Scientist: The target is ferrous iron transport protein A from Clostridia: MVTNTVFSKYNDTVYIRAKERTALEHKKSLAFLPVGEKARVLSVENEGNMKRRLQDLGVIRDTEIGCVLDSISGDIKVYMIRGAYIAIRKSDAEQILLK

The starting nanobody, numbered sequentially rather than by an antibody scheme, is: QVQLVETGGGLVQAGGSLRLSCVASGGSFIIFAMGWFRQAPGKERDFVAGIAWSNGKTYYQDSVKGRFTISRDNAKNTVYLQMNSLKPEDTAVYYCKAMVVNLDDPLRVPIVWGRGTLVTVSS

Here is the predicted structure of the unmutated complex.
């Protein structure tokens, strides 16, 4: 069980939640969803106005989001969300966690 | 607001070639994709070819593969359609389409259409 190893790795500057003993579980964000792939929202960690705007667009737990296009700079991507194309900056997409 | 202007349409004999151009201009924007659609009289507007702006990946309707080539000039905000081996069934108004994002309000992505350019292929 990962619980026993987490306390050991914490002292070595590595901290993993105890319930993930057999594999390290990394939080996934919308920013790393490859073009052409789809995923479902786990949570929206954005704060304030951005969170409200995202929720108004239907970016909430269990919403399916597809990554459609990237910009040349990589700073903004276009997603398909509930039938609409939505452009989201990388910094905002990093706060939208995926299942 | 972003505008699209097509040029290069005209009358050509079957087997001939034409090159269409579409220039995007107006305001501060980022292009994510551009493409060509066509509409023959009495028919729906159909996809012809498209290009993703960031990586240059191209997409073609099966009926034009090998005859038509889409390309882009990023510095000029321009997409091209080289049409070779033209057939009478290619006769249509050709429309440019772009997916762009206004840098000041990026959450919604407008789709922009040009006014079209007529291509007539005679037998």

Colleague: Every structure and outcome here reflects how a computer model sees the interface, and none is an experimental measurement.

Scientist: What happens to the binder with tyrosine in place of Phe32, valine in place of Ala52 and alanine in place of Ser54?

Colleague: That design is expected to reduce affinity greatly. In the parent, Phe32 nestles against target residues Leu69 to Ser71 and Ile76 to Val78, while Ser54 hydrogen-bonds to the target's Asp70 backbone. The variant cannot be placed reliably, and no single mutation can be blamed.

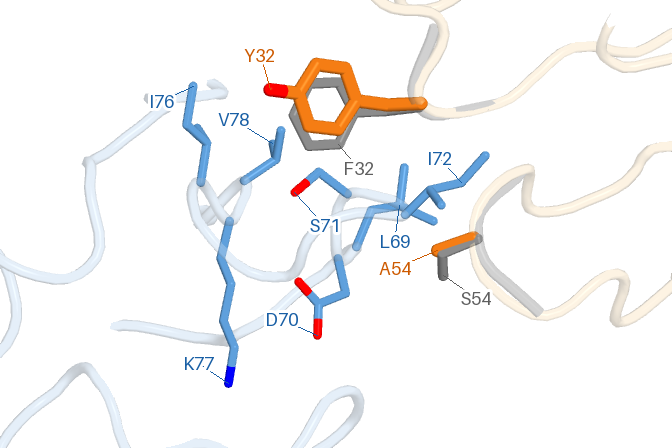
Tyrosine in place of Phe32 and alanine in place of Ser54, overlaid on the parent's pose near target Asp70 and Val78, with old side chains gray, new ones orange and target residues blue. Here and below, any dashes link polar atoms that lie close in one sampled model; a bond that most other predictions lack is treated as absent in the text.

Scientist: And methionine in place of Leu107?

Colleague: It is expected to enhance affinity, and this design becomes the parent. This CDR3 residue keeps leucine's contacts with the target's helical Arg53 and Leu57, reaches Met50 too, and forms a backbone hydrogen bond with target Ala87. The longer, flexible chain probably fits better, although binder Ser54 loses its hydrogen bond.

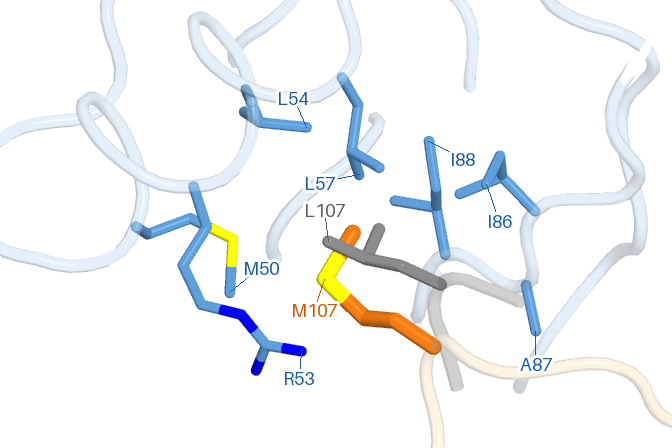
Methionine in place of Leu107 near target Met50, Arg53 and Leu57, with the old binder overlaid on the new pose.

Scientist: What about phenylalanine in place of Ile30, tryptophan in place of Pro106 and tyrosine in place of Val109?

Colleague: A large reduction in affinity is expected, with no dependable pose. Ile30 and Pro106 only graze the target, but Val109 sits against its Val78 and Tyr85 to Ala87. Three bulky rings may crowd the interface.

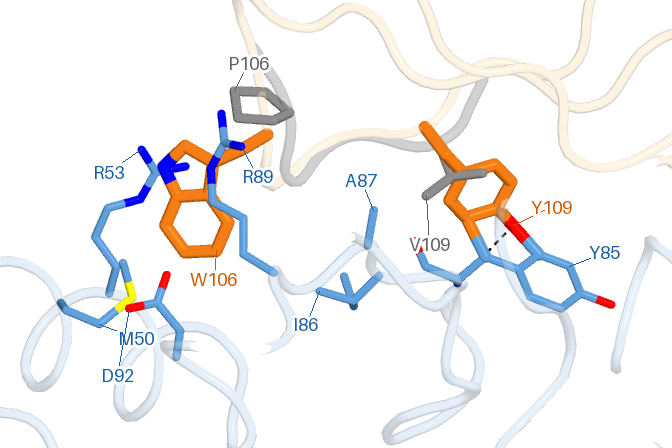
Tyrosine in place of Val109 and tryptophan in place of Pro106, near target Tyr85 and Arg89.

Scientist: Lysine in place of Met99, valine in place of Met107 and valine in place of Ile111?

Colleague: Together they are expected to reduce affinity sharply, and the pose is uncertain. The parent's Met99 and Ile111 both touch target Tyr85. Lysine may bring charge into a nonpolar contact, and valine may lack Met107's reach.

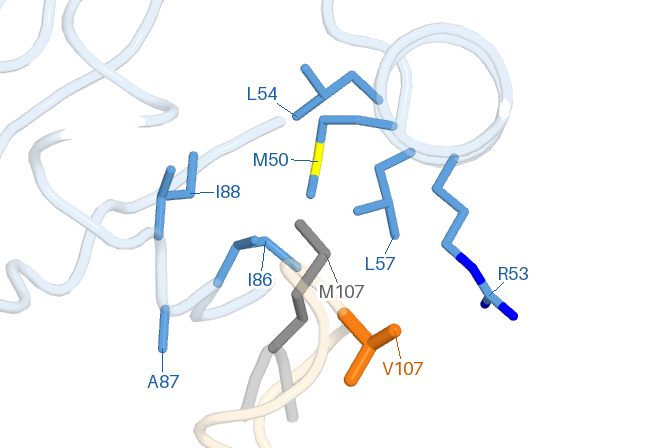
Valine in place of Met107, near target Met50, Arg53 and Leu57.

Scientist: How about serine in place of Gly50, leucine in place of Ser54 and asparagine in place of Asp105?

Colleague: Expected affinity is much reduced. Neutral asparagine cannot keep Asp105's salt bridge to target Arg53, and leucine may crowd the target's Asp70 and Ser71. Without a trustworthy pose, both explanations are inferences.

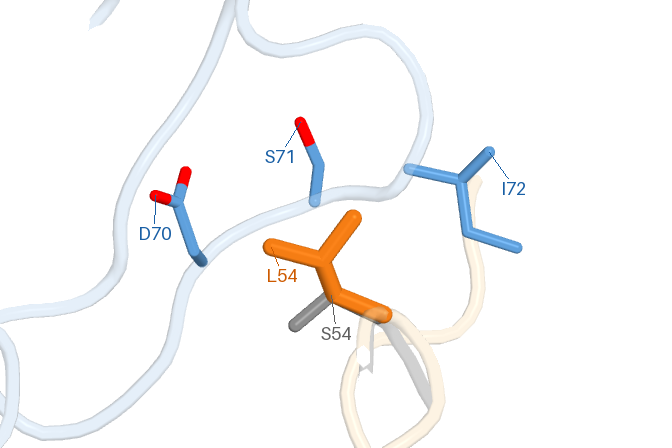
Leucine in place of Ser54, beside target Asp70, Ser71 and Ile72.

Scientist: Leucine in place of Phe32, lysine in place of Ser54 and phenylalanine in place of Met107?

Colleague: These are expected to reduce affinity heavily, leaving the binder's placement unresolved. Positions 32 and 107 stay hydrophobic, so shape may matter there, though the lysine alone could be responsible.

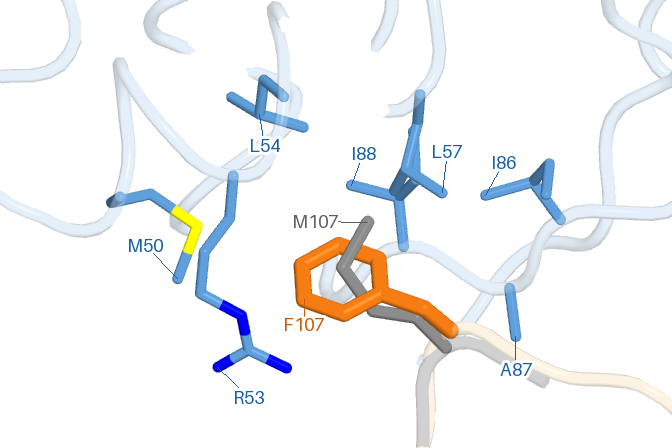
Phenylalanine in place of Met107, near target Met50, Leu57 and Ala87.

Scientist: What comes of tryptophan in place of Phe32, serine in place of Gly50 and arginine in place of Val109?

Colleague: A steep reduction in predicted affinity, with no credible pose. Gly50 only brushes target Phe7 in the parent. Tryptophan may overfill Phe32's site, and arginine seems ill suited to the nonpolar strand surface under Val109.

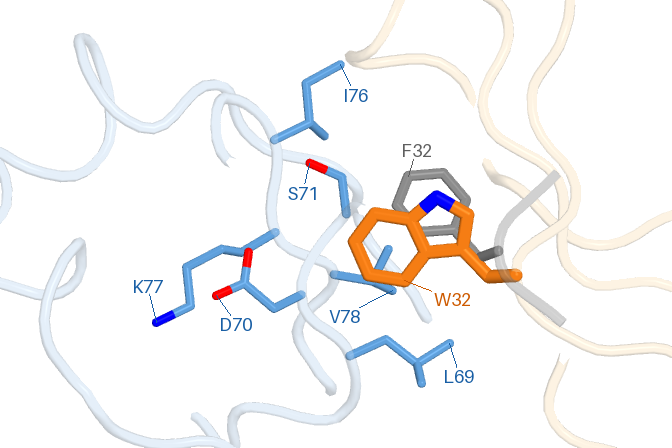
Tryptophan in place of Phe32, among target Leu69, Ile76 and Val78.

Scientist: And threonine in place of Ile111?

Colleague: Affinity is expected to stay about level, so the parent stands. The pose shifts, position 111 leaves target Tyr85, and binder Phe37 leaves target Phe7. Neither contact appears essential.

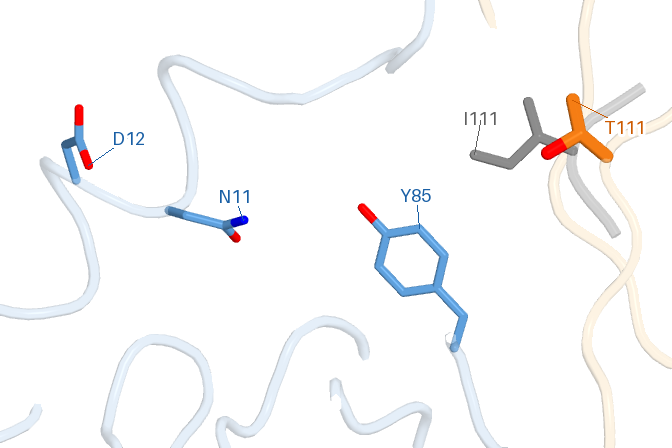
Threonine in place of Ile111, with target Asn11, Asp12 and Tyr85.

Scientist: Threonine in place of Ser54?

Colleague: This alone is expected to reduce affinity greatly. The CDR2 serine lies against target Asp70 and Ser71. Threonine keeps the hydroxyl, so its branching methyl may be the problem, but there is no reliable pose to confirm that.

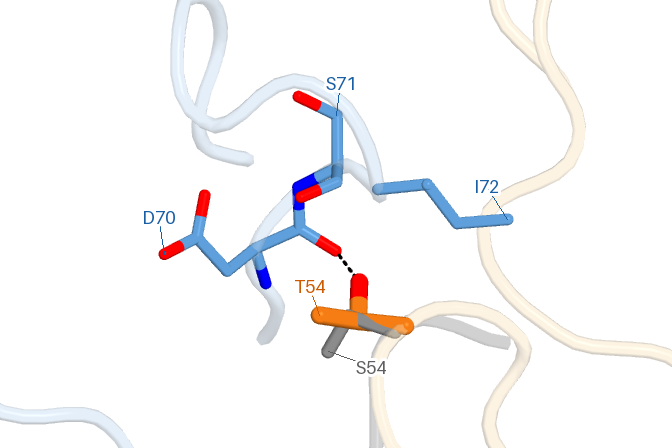
Threonine in place of Ser54, beside target Asp70, Ser71 and Ile72.

Scientist: What does proline in place of Val109 do?

Colleague: It is expected to reduce affinity severely. Proline still touches target Val78, Tyr85 and Ile86 but loses Ala87, and new contacts from binder Glu44 and Arg45 to target Lys9 do not compensate. Its rigid backbone, lacking an amide hydrogen, may pair poorly with the target strand.

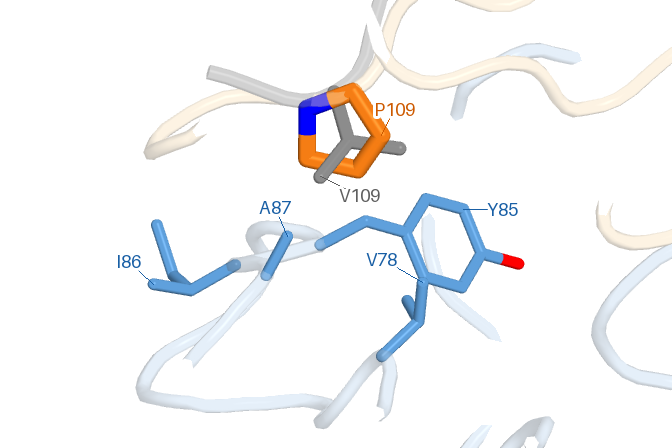
Proline in place of Val109, with target Val78, Tyr85, Ile86 and Ala87.

Scientist: Valine in place of Ala33, arginine in place of Ala52 and serine in place of Pro106?

Colleague: This design is expected to enhance affinity greatly, and all three mutations pass into the new parent. Where Ala52 hardly reaches the target, Arg52 forms a salt bridge with its Asp70. Val33 keeps target Phe7 but loses Leu69, and Ser106 has no lasting contact. As the pose shifts, binder Ser54 hydrogen-bonds to Asp70, Leu103 meets target Ile76 and Arg89, and Phe32 leaves target Lys77. The charge pairing plausibly helps, but its contribution is not isolated.

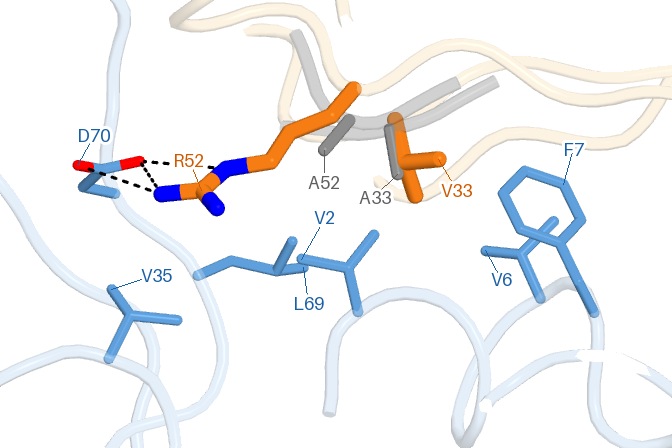
Valine in place of Ala33 and arginine in place of Ala52, near target Phe7, Leu69 and Asp70.

Scientist: How about proline in place of Leu103, tyrosine in place of Ser106 and aspartate in place of Pro110?

Colleague: Enhanced affinity is expected, making this the parent. Tyr106 lies against target Met50, Ile88 and Arg89 and hydrogen-bonds to Asp92, a site that seems to suit a ring with a polar tip. Pro103 trades leucine's packing for a backbone hydrogen bond to Arg89, while position 110 stays unengaged. The pose moves, bringing Phe32 onto target Lys77 and Met99 onto target Val78, but Val109 loses a backbone hydrogen bond with target Tyr85. Credit belongs to the combination.

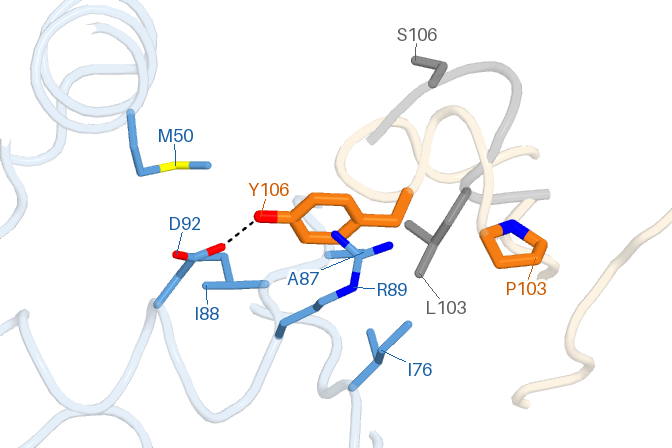
Tyrosine in place of Ser106 and proline in place of Leu103 near target Met50, Arg89 and Asp92, with the old binder overlaid on the new pose.

Scientist: Leucine in place of Ile30?

Colleague: Predicted affinity is essentially unchanged, and the parent keeps isoleucine. Either side chain merely skims target Ser71 and Ile76, suggesting a peripheral position.

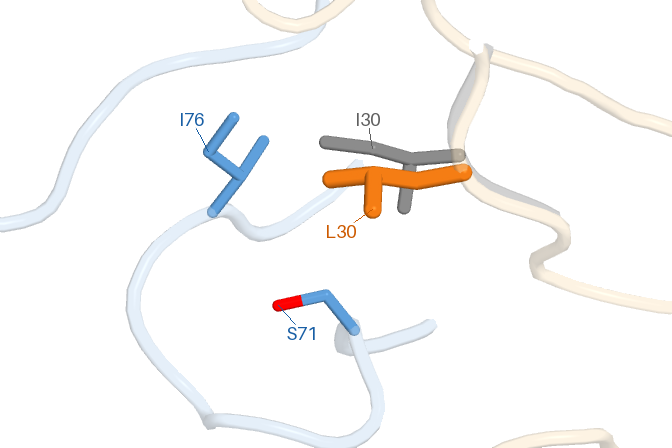
Leucine in place of Ile30, near target Ser71 and Ile76.

Scientist: Glutamate in place of Phe32, aspartate in place of Ser54 and serine in place of Tyr106?

Colleague: The set is expected to reduce affinity drastically, and no convincing pose emerges. It removes two well-packed rings and adds two negative charges that target Asp70 may repel.

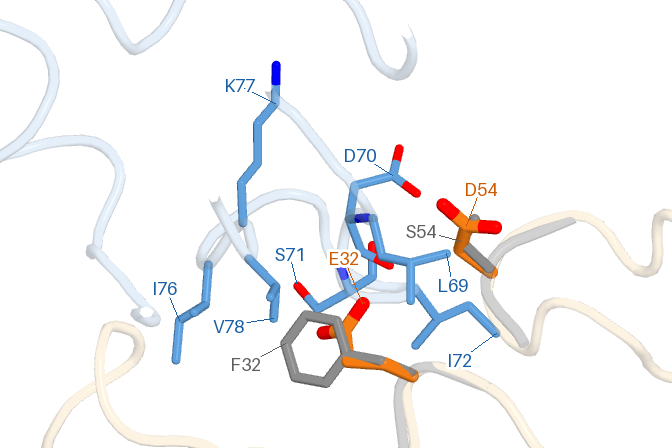
Glutamate in place of Phe32 and aspartate in place of Ser54, overlaid on the parent's pose near target Asp70 and Ser71.

Scientist: What about leucine in place of Ile30, tyrosine in place of Phe32 and glycine in place of Ser54?

Colleague: Affinity is expected to be far lower. The binder sits differently, and none of these positions keeps a stable target contact. Since the leucine alone is neutral, suspicion falls on tyrosine's added hydroxyl, the loss of serine's hydrogen bond to target Asp70, or both.

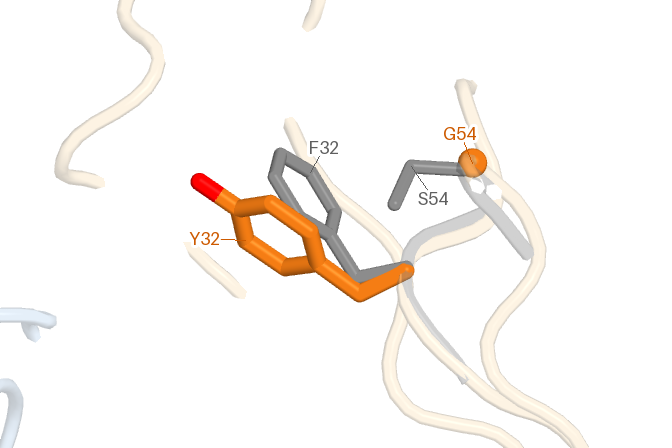
Tyrosine in place of Phe32 and glycine in place of Ser54, with the old binder overlaid on the new pose and no target residue near enough to draw.

Scientist: Valine in place of Ile30, tyrosine in place of Arg52 and asparagine in place of Ser54?

Colleague: They are expected to reduce affinity. Val30 remains marginal, Tyr52 keeps target Leu69 but loses Val35, and Asn54 rests against target Asp70 and Ile72. Both the salt bridge and the hydrogen bond to Asp70 disappear, which likely explains the drop.

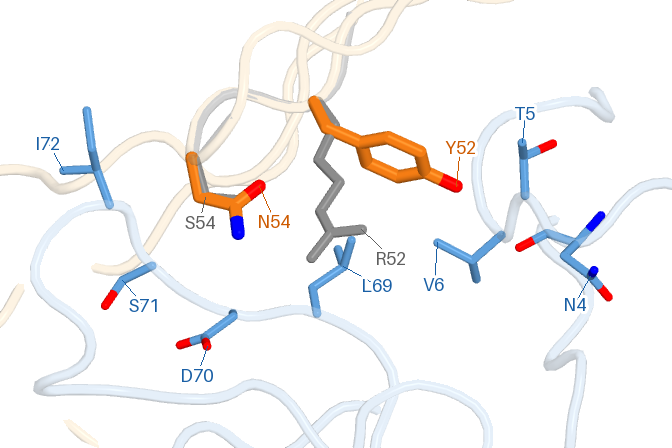
Asparagine in place of Ser54 and tyrosine in place of Arg52 near target Leu69, Asp70 and Ile72, with the old binder overlaid on the new pose.

Scientist: And serine in place of Phe32, leucine in place of Arg52 and phenylalanine in place of Val109?

Colleague: Greatly reduced affinity is expected, with the pose in doubt. Serine probably cannot fill Phe32's site, leucine cannot form a salt bridge with target Asp70, and phenylalanine may be too large at 109.

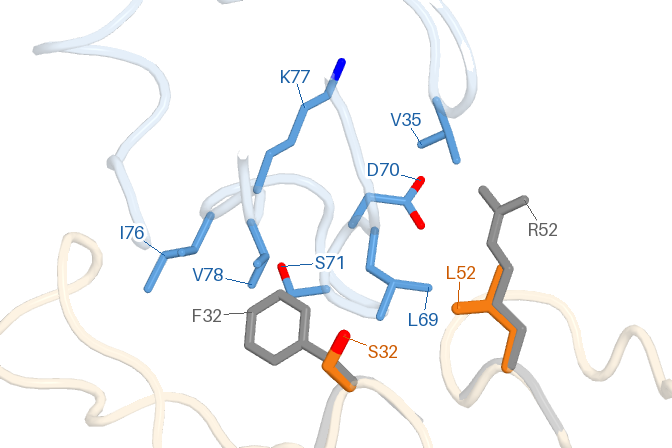
Serine in place of Phe32 and leucine in place of Arg52, overlaid on the parent's pose near target Val35, Leu69 and Asp70.

Scientist: Which design is best overall?

Colleague: The current parent, carrying Val33, Arg52, Pro103, Tyr106, Met107 and Asp110. Its interface is confidently predicted, and its mutations are expected to enhance affinity greatly over the start: QVQLVETGGGLVQAGGSLRLSCVASGGSFIIFVMGWFRQAPGKERDFVAGIRWSNGKTYYQDSVKGRFTISRDNAKNTVYLQMNSLKPEDTAVYYCKAMVVNPDDYMRVDIVWGRGTLVTVSS

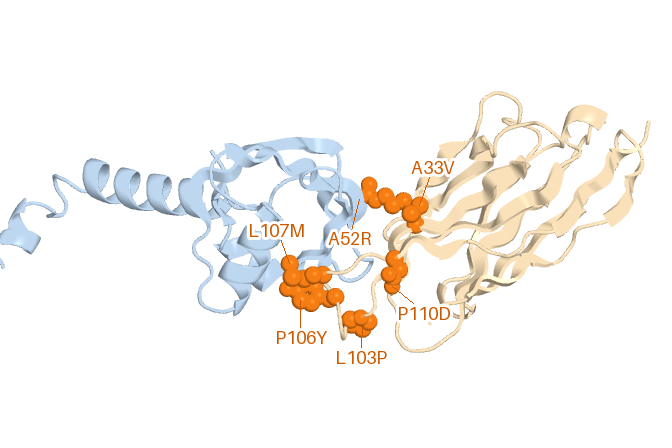
The final complex, with the target pale blue, the binder pale orange and side chains that differ from the start as orange spheres.

Scientist: So what does this target want from a binder?

Colleague: The predictions favor nonpolar cover for the target's strands: Phe32 against target Leu69, Ile76 and Val78, and compact Val109 against target Tyr85 to Ala87, supported by the binder's Val33, Met99 and Val101. They favor flexible methionine at 107 against the target helix, and tyrosine at 106 reaching target Asp92. Target Asp70 is best served by a positive arginine at 52 and a small hydrogen-bonding serine at 54. Among the gains, only Met107's is isolated.

Binder positions 30 and 111 tolerate the modest single changes tried. The predictions argue against threonine at 54 and proline at 109 and, from combined mutations only, against replacing Phe32, putting bulk or charge at 109, or bringing acidic side chains near target Asp70.